# Editing a minibinder against a betaproteobacterial RNA methyltransferase

The starting design is a 91-residue minibinder that lays its second helix across an RNA methyltransferase from Betaproteobacteria. All structures and binding effects here are computed, not measured.

Target: MEVIRSRSHALVQTLRKLASDPALRRELSLCVLPGERLIEDWIRQGAKLNKVLIPARWLAKPESAQTLLRWQIGSHEAGMSADEAAGWFLLEGGLAEGVSGLGFETVPIALASFCEQASLPAGGLEADWLYLDSVQDPGNLGTIIRTAAAFGVQTCVPGPGCADMWSPKTLRAAMGAHRRLDIVAVHEFAALAGCFEGPIRAADAGGQLAHWHDLRSPGLWVLGSEGRGLSPEIRDHPRVIRYAIPMQKQTESLNAAMAQGILLYEQYRQRQGGLSPSDR

Starting binder: NIYEDLVEAVKEFVEEAYENIGDIDDEEIIKEGRYFTQVFDLQIVVLEVQYEYKGNEDAKEQIEELKKMYKSMKKDFKELLKKAEKKKKKK

Computed backbone of the complex, before any changes:
């Protein structure tokens, strides 16, 4: 195992840049995985790791021998060669601080390959899609991805103005969900609407009540920014049907991730044999 | 014991390689040998760190046991490579 003793080490500098620079992440096709739980979940899903940085304090924990052995076996099964496996590094104390931007010196950090689709796929009749209109908070974005995966959304398309899908904060909030659905590169809504064949549904407080309408068919969900909601282009688009969540009295809008979760659950509930409007 | 599964995995690879000695690629034997070498090296480092930080005498004994298994694995891979080379020359 190679030992890193300096913050000036090339790998530490590269990790800092990858943690904060979306363009470099895409240039290298690498993302930063902070923490044991996220790393293990990605390994279990067949992810090929590039580099693994292990703090000495984490290695000293009694359970770390077994955890590291599981990671070595899982990485080998995922196709990490012995030459690439020379990417396991011991960090001397204090050097991991600031690498993730989170100040956790006791957590492992990995570099992993990621894939995002450059082009919009054809379709939209067999599974749900999600479009994100200017979701700027990485925590909300990660929660949205996690919830989308939990309810069987197949494809997620960020619009301009979104937080980066592959930032460490977004990945941590999503807790492995990135590998359970297809993530597309940033596209304008008009491009997506032009190629998507199914219903287009948007979350909007001014829309019709979601539980009064049939949501069972696969479709595209659109989620707007927390501050401004849907852009006028989307809100006024002739194919977009807006849906509201009924709430008690006029209140501030729901958190974007919460609104999406409620709407996806209502859709899921209807598909699981929810009440027919005609006989109930 | 977590290291018993590691030793068994080594034995299984070596046995399968002998069964296919005329067909297995020398590069595959080298790659698997490097993989197992890395696993043992990293696990020895784990135990050494745990011994240094906690002063656990049981870890010291485990280190010696693991080093013995590592030496045995290296011997098995050297013998396997030699036999694979001889079989290729005869084909």
């Amino acid at each position: 195992m190679e030992v890193i003793r300096s913050r000036s080490h090339a790998l530490v500098q590269t990790l800092r840049k990858l943690a904060s620079d979306p363009a470099l992440r895409r240039e290298l096709s690498l993302c930063v995985l902070p923490g044991e739980r996220l790393i293990e979940d990605w390994i279990r899903q067949g992810a090929k790791l590039n580099k693994v940085l292990i703090p000495a304090r984490w290695l000293a924990k009694p359970e770390s021998a077994q955890t590291l052995l599981r990671w070595q076996i899982g990485s080998h099964e995922a196709g990490m060669s012995a030459d690439e496996a020379a990417g396991w590094f011991l960090l001397e104390g204090g050097l991991a601080e600031g690498v993730s931007g989170l100040g956790f010196e006791t957590v492992p950090i990995a570099l992993a390959s990621f894939c995002e689709q450059a082009s919009l796929p054809a379709g939209g009749l067999e599974a749900d899609w999600l479009y994100l209109d200017s979701v700027q908070d990485p925590g909300n974005l990660g929660t949205i991805i996690r919830t989308a995966a939990a309810f069987g959304v197949q494809t997620c398309v960020p619009g301009p103005g979104c937080a980066d899908m592959w930032s460490p904060k977004t990945l941590r909030a999503a807790m492995g969900a990135h590998r359970r659905l297809d993530i597309v590169a940033v596209h304008e809504f008009a491009a997506l609407a032009g190629c998507f064949e199914g219903p287009i549904r948007a979350a909007d407080a001014g829309g019709q009540l979601a539980h009064w309408h049939d949501l069972r068919s696969p479709g595209l969900w659109v989620l707007g920014s927390e501050g401004r909601g849907l852009s006028p282009e989307i809100r006024d688009h002739p194919r977009v049907i807006r849906y509201a969540i009924p709430m008690q009295k006029q209140t501030e809008s729901l958190n974007a991730a919460m609104a999406q979760g409620i709407l996806l659950y209502e859709q899921y509930r209807q598909r699981q044999g929810g009440l027919s409007p005609s006989d109930r | 014991n977590i290291y018993e599964d590691l030793v068994e995995a080594v034995k299984e690879f070596v046995e399968e390689a002998y069964e296919n000695i005329g067909d297995i690629d020398d590069e595959e034997i080298i790659k698997e040998g490097r993989y197992f070498t890395q696993v043992f090296d990293l696990q020895i480092v784990v135990l050494e760190v745990q011994y240094e930080y906690k002063g656990n005498e049981d870890a010291k004994e485990q280190i010696e046991e693991l080093k013995k298994m590592y030496k045995s694995m290296k011997k098995d891979f050297k013998e396997l490579l030699k036999k694979a080379e001889k079989k290729k020359k005869k084909k």

Mid-helix, binder Leu42 sits among target Met1, Leu68, Gln72 and Trp88, while binder Gln43 hydrogen-bonds to target Gln72 and the Ala65 backbone. Toward one end, binder Glu32 and Tyr35 meet target His76, and binder Arg34 forms a salt bridge with target Asp83. The other end covers target Leu59 and Ala60.

Each variant edits the baseline, meaning the best binder so far.

## Ile29 to Val, Arg34 to Ala, Gln38 to Asn, Gln43 to Ser

With these edits, the binder is predicted to grip far worse. No reliable pose emerges, so the new contacts are unknown. Removing the Arg34 charge and shortening Gln43 are plausible causes.

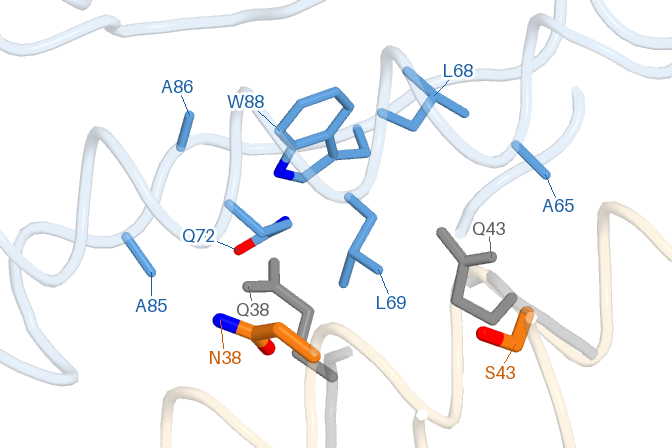
Gln38 to Asn and Gln43 to Ser near target Ala65, Gln72 and Ala86, with old side chains gray, new ones orange and target residues blue. The close-ups each come from a single predicted structure, whose polar contacts are dashed; the description keeps to bonds found in a majority of the models.

## Tyr35 to Phe, Lys54 to His

Should this pair be adopted, the target is expected to be held more tightly. Tyr35 touches only target His76, whereas Phe also reaches Gln72 and Ile73, perhaps settling better without the hydroxyl. Lys54 grazes target Ala60, while His hydrogen-bonds to its backbone. Either could be responsible, and both carry forward.

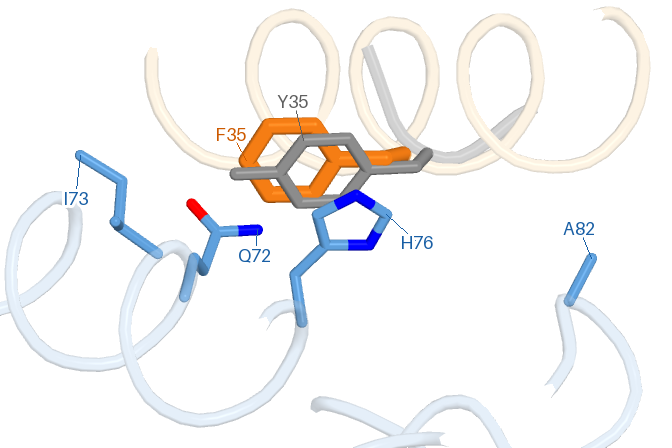
Tyr35 to Phe beside target Gln72, Ile73 and His76.

## Leu6 to Glu, Phe35 to Val, Gln38 to Arg, Leu42 to Gln

The predicted effect on binding is strongly negative. The binder shifts, and Val35 lies against target Ser81 and Ala82, away from the ring's former site. Arg38 and Gln42 form new hydrogen bonds and Glu6 reaches target Ala65, but these apparently cannot make up for losing large hydrophobic side chains.

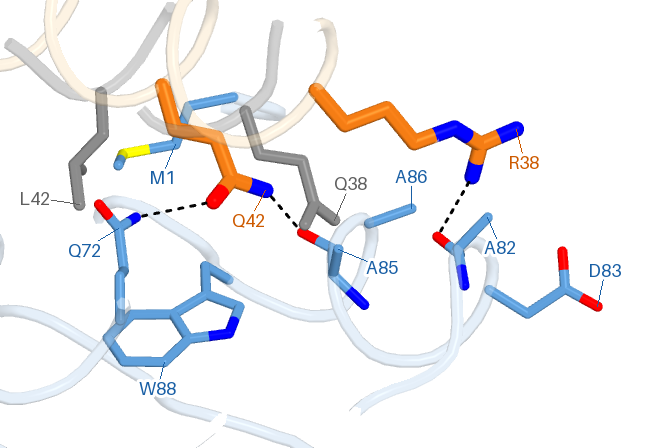
Leu42 to Gln and Gln38 to Arg among target Met1, Gln72, Ala82 and Trp88.

## Ile2 to Asn, Arg34 to Leu, Phe35 to Leu, Gln38 to Tyr

With this set, the modelled grip is far worse. Position 2 lets go of target Ala65 and Gln66, the Arg34 salt bridge disappears, and position 38 trades hydrogen bonds for packing. Leu35, like Val, moves to target Ser81 and Ala82, suggesting that the His76 site prefers an aromatic ring.

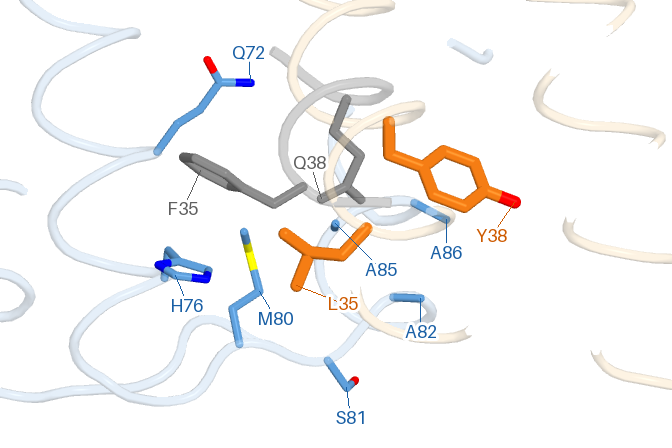
Phe35 to Leu and Gln38 to Tyr near target His76, Ser81, Ala82 and Ala86.

## Gln43 to Met

Should Met go in, the predicted hold is weaker. It still touches target Ala65 but has no amide to donate a hydrogen bond to that backbone, which probably explains the drop. Binder Arg34 also loses its salt bridge.

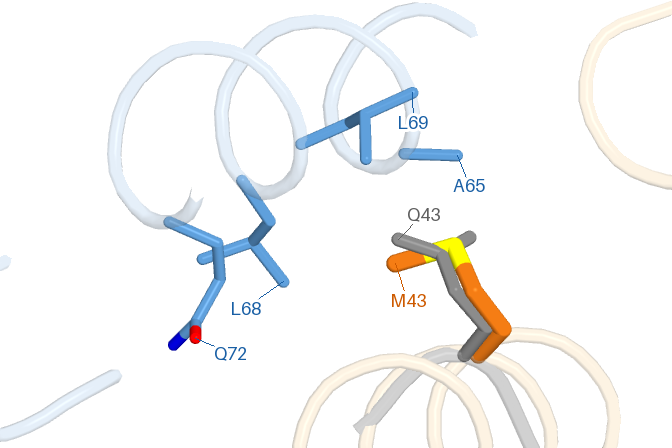
Gln43 to Met beside target Ala65, Leu68, Leu69 and Gln72.

## Glu32 to Met, Asp41 to Pro, Leu42 to Asp, His54 to Met

The computed effect on binding is strongly negative. Hydrogen bonds from positions 32 and 54 to target His76 and Ala60 vanish. Asp42 bonds to target Met1 and Gln72 but abandons Trp88. A charge in this greasy site and a mid-helix proline are both likely liabilities.

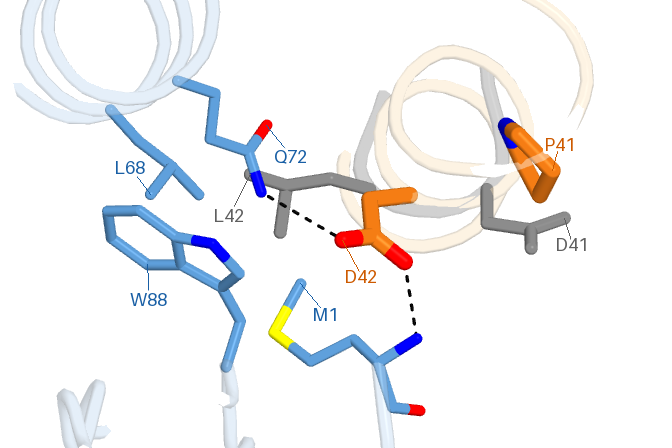
Leu42 to Asp and Asp41 to Pro near target Met1, Gln72 and Trp88.

## Val46 to Ala

With Ala here, the binder is predicted to grip better. In the baseline, Val46 rests on target Ala65 alone, while Ala meets Leu59 too, and binder Gln38 picks up target Trp88. The smaller side chain may let the helix sit closer. This edit joins the baseline.

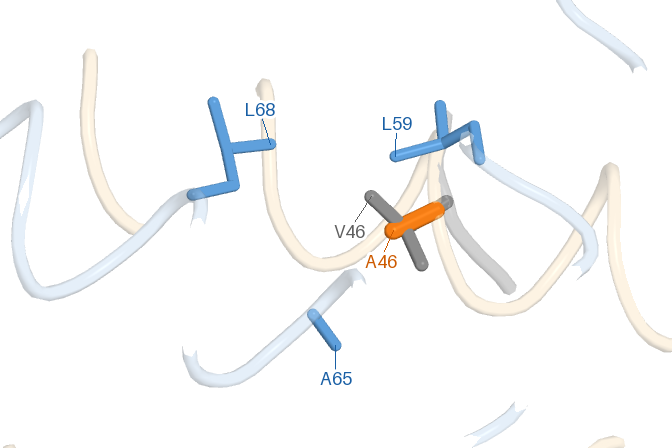
Val46 to Ala facing target Leu59, Ala65 and Leu68.

## Gln38 to Asp, Asp41 to Glu, Leu42 to Phe, Val45 to Ala

Should these be adopted, a tighter hold is expected. Phe42 keeps leucine's contacts with target Met1, Leu68 and Trp88, gives up Gln72, and extends to Ile54, Phe89 and Leu90 on the strands. Glu41 adds packing against target Met1, which Ala45 still touches. Asp38 stays on target Trp88 but loses the bond to Gln72.

Better filling of a hydrophobic pocket is an attractive explanation, though Phe42 is not tested alone. All four edits carry forward.

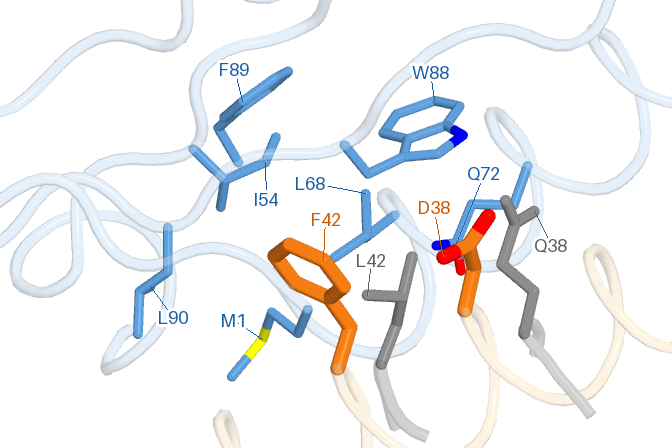
Leu42 to Phe and Gln38 to Asp among target Ile54, Leu68, Trp88, Phe89 and Leu90.

## Lys31 to Ala

The predicted effect on binding is neutral. Ala keeps target Ser81 and Ala82 but loses lysine's contact with His76 and its hydrogen bond to the Gly79 backbone. Those interactions seem dispensable, but the baseline keeps Lys.

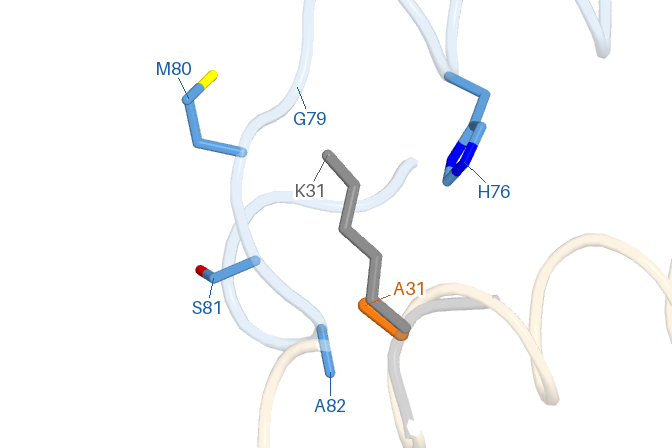
Lys31 to Ala near target His76, Gly79, Ser81 and Ala82.

## Glu41 to Leu

With Leu here, the modelled grip is about the same. Packing against target Met1 survives, while the hydrogen bond to its backbone goes. That bond may be worth little in competition with water. Glu stays.

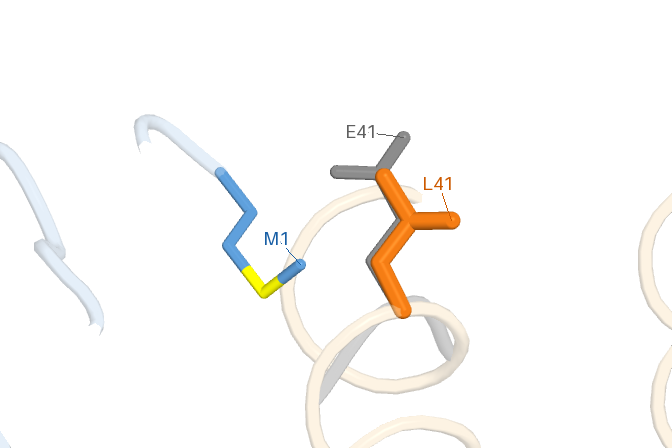
Glu41 to Leu beside target Met1.

## Phe35 to Ile, Gln43 to Lys

Should both go in, the target is expected to be held far more weakly. The variant cannot be placed with confidence, so no new contacts explain this. It does remove both the ring against target His76 and the amide bonded to target Ala65.

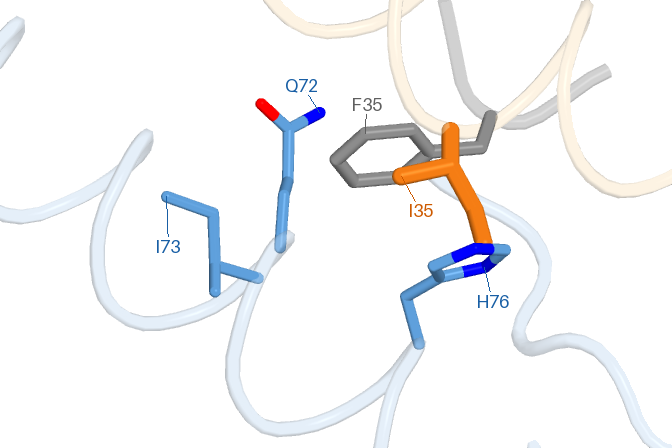
Phe35 to Ile, overlaid on the baseline pose, beside target Gln72, Ile73 and His76.

## Gln43 to Leu, Ala45 to Arg, Gln50 to Leu, Tyr53 to Trp

The computed effect is strongly negative. The binder repositions, with Leu43 touching target Leu69 instead of bonding to Ala65, and Arg45 approaching the like charge of target Arg5. Leu50 and Trp53 both gain target Ala56, but the extra packing apparently cannot compensate.

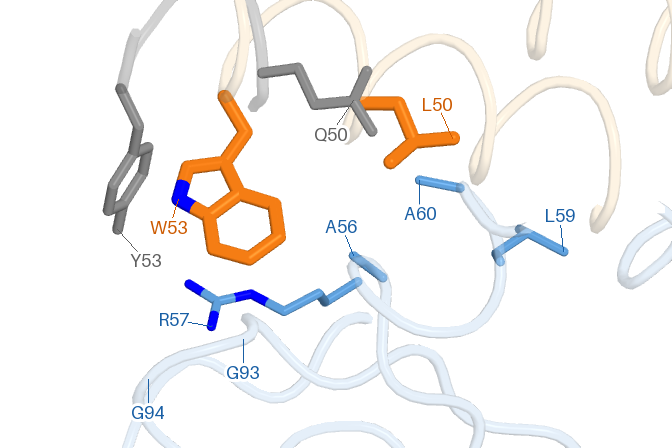
Tyr53 to Trp and Gln50 to Leu near target Ala56, Arg57 and Ala60, with the old binder overlaid on the new pose.

## Glu27 to Lys, Lys31 to Pro, Glu32 to Arg, Val49 to Ala

With these edits, the predicted grip is about the same. Replacing Glu27 removes a like charge near target Asp83. Meanwhile, Pro31 keeps only target Ala82, Arg32 merely brushes target His76, and Ala49 loses target Leu59. Gains and losses may cancel, or all may be small. The baseline stands.

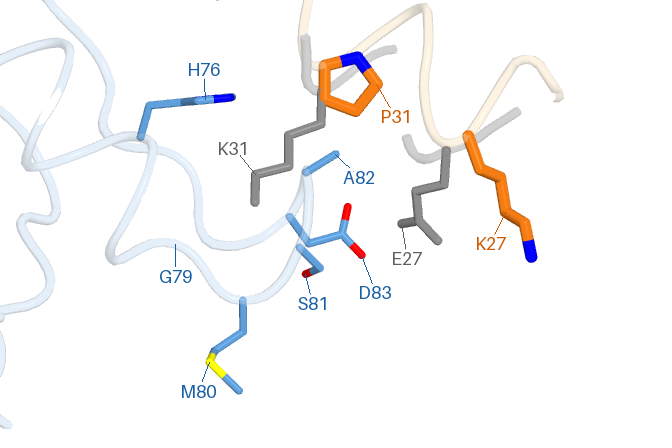
Lys31 to Pro and Glu27 to Lys near target His76, Ala82 and Asp83.

## Glu32 to Leu, Gln50 to Val

Should this pair be adopted, the modelled hold is far weaker. Leu32 cannot hydrogen-bond to target His76, Val50 only skims target Ala60 where Gln packs against it, and binder Asp38 loses target Trp88. The previous variant tolerates losing the same hydrogen bond, which casts suspicion on Val50, a poor helix former, without proving it responsible.

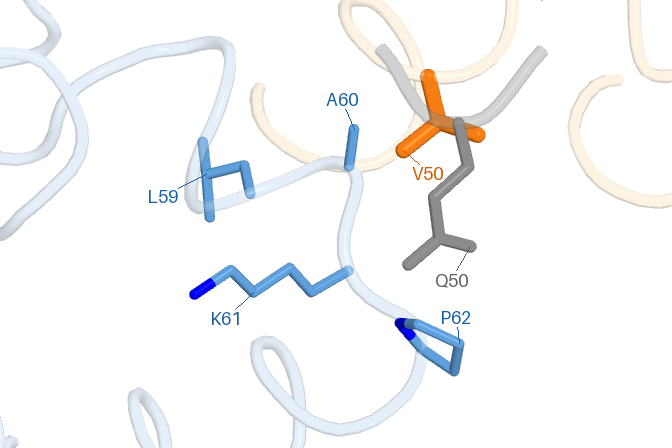
Gln50 to Val beside target Leu59, Ala60, Lys61 and Pro62.

## The resulting design and what the target wants

The best design combines Tyr35 to Phe, Gln38 to Asp, Asp41 to Glu, Leu42 to Phe, Val45 to Ala, Val46 to Ala and Lys54 to His. Its interface is confidently modelled, and its predicted binding is far better than the starting design's.

Final binder: NIYEDLVEAVKEFVEEAYENIGDIDDEEIIKEGRFFTDVFEFQIAALEVQYEYHGNEDAKEQIEELKKMYKSMKKDFKELLKKAEKKKKKK

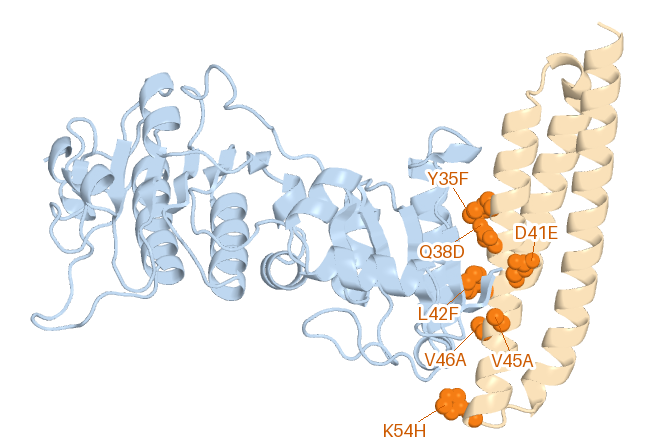
The final complex, with the target pale blue, the binder pale orange and side chains that differ from the start as orange spheres.

The predictions favor a helix bearing Phe35 against target Gln72, Ile73 and His76, and Phe42 in the hydrophobic pocket around target Leu68 and Trp88, although both arrive alongside other edits. Single edits support the Gln43 amide for the target's Ala65 backbone and a small Ala46 beside target Leu59. Binder Gln50, Tyr53 and His54 cover target Ala60 in the favored design, while binder positions 31 and 41 tolerate substitution.

The predictions disfavor replacing Gln43. On the less direct evidence of combined edits, they also argue against aliphatic residues at binder positions 35 and 50, polar or charged ones at 42, proline at 41 and a positive charge at 45.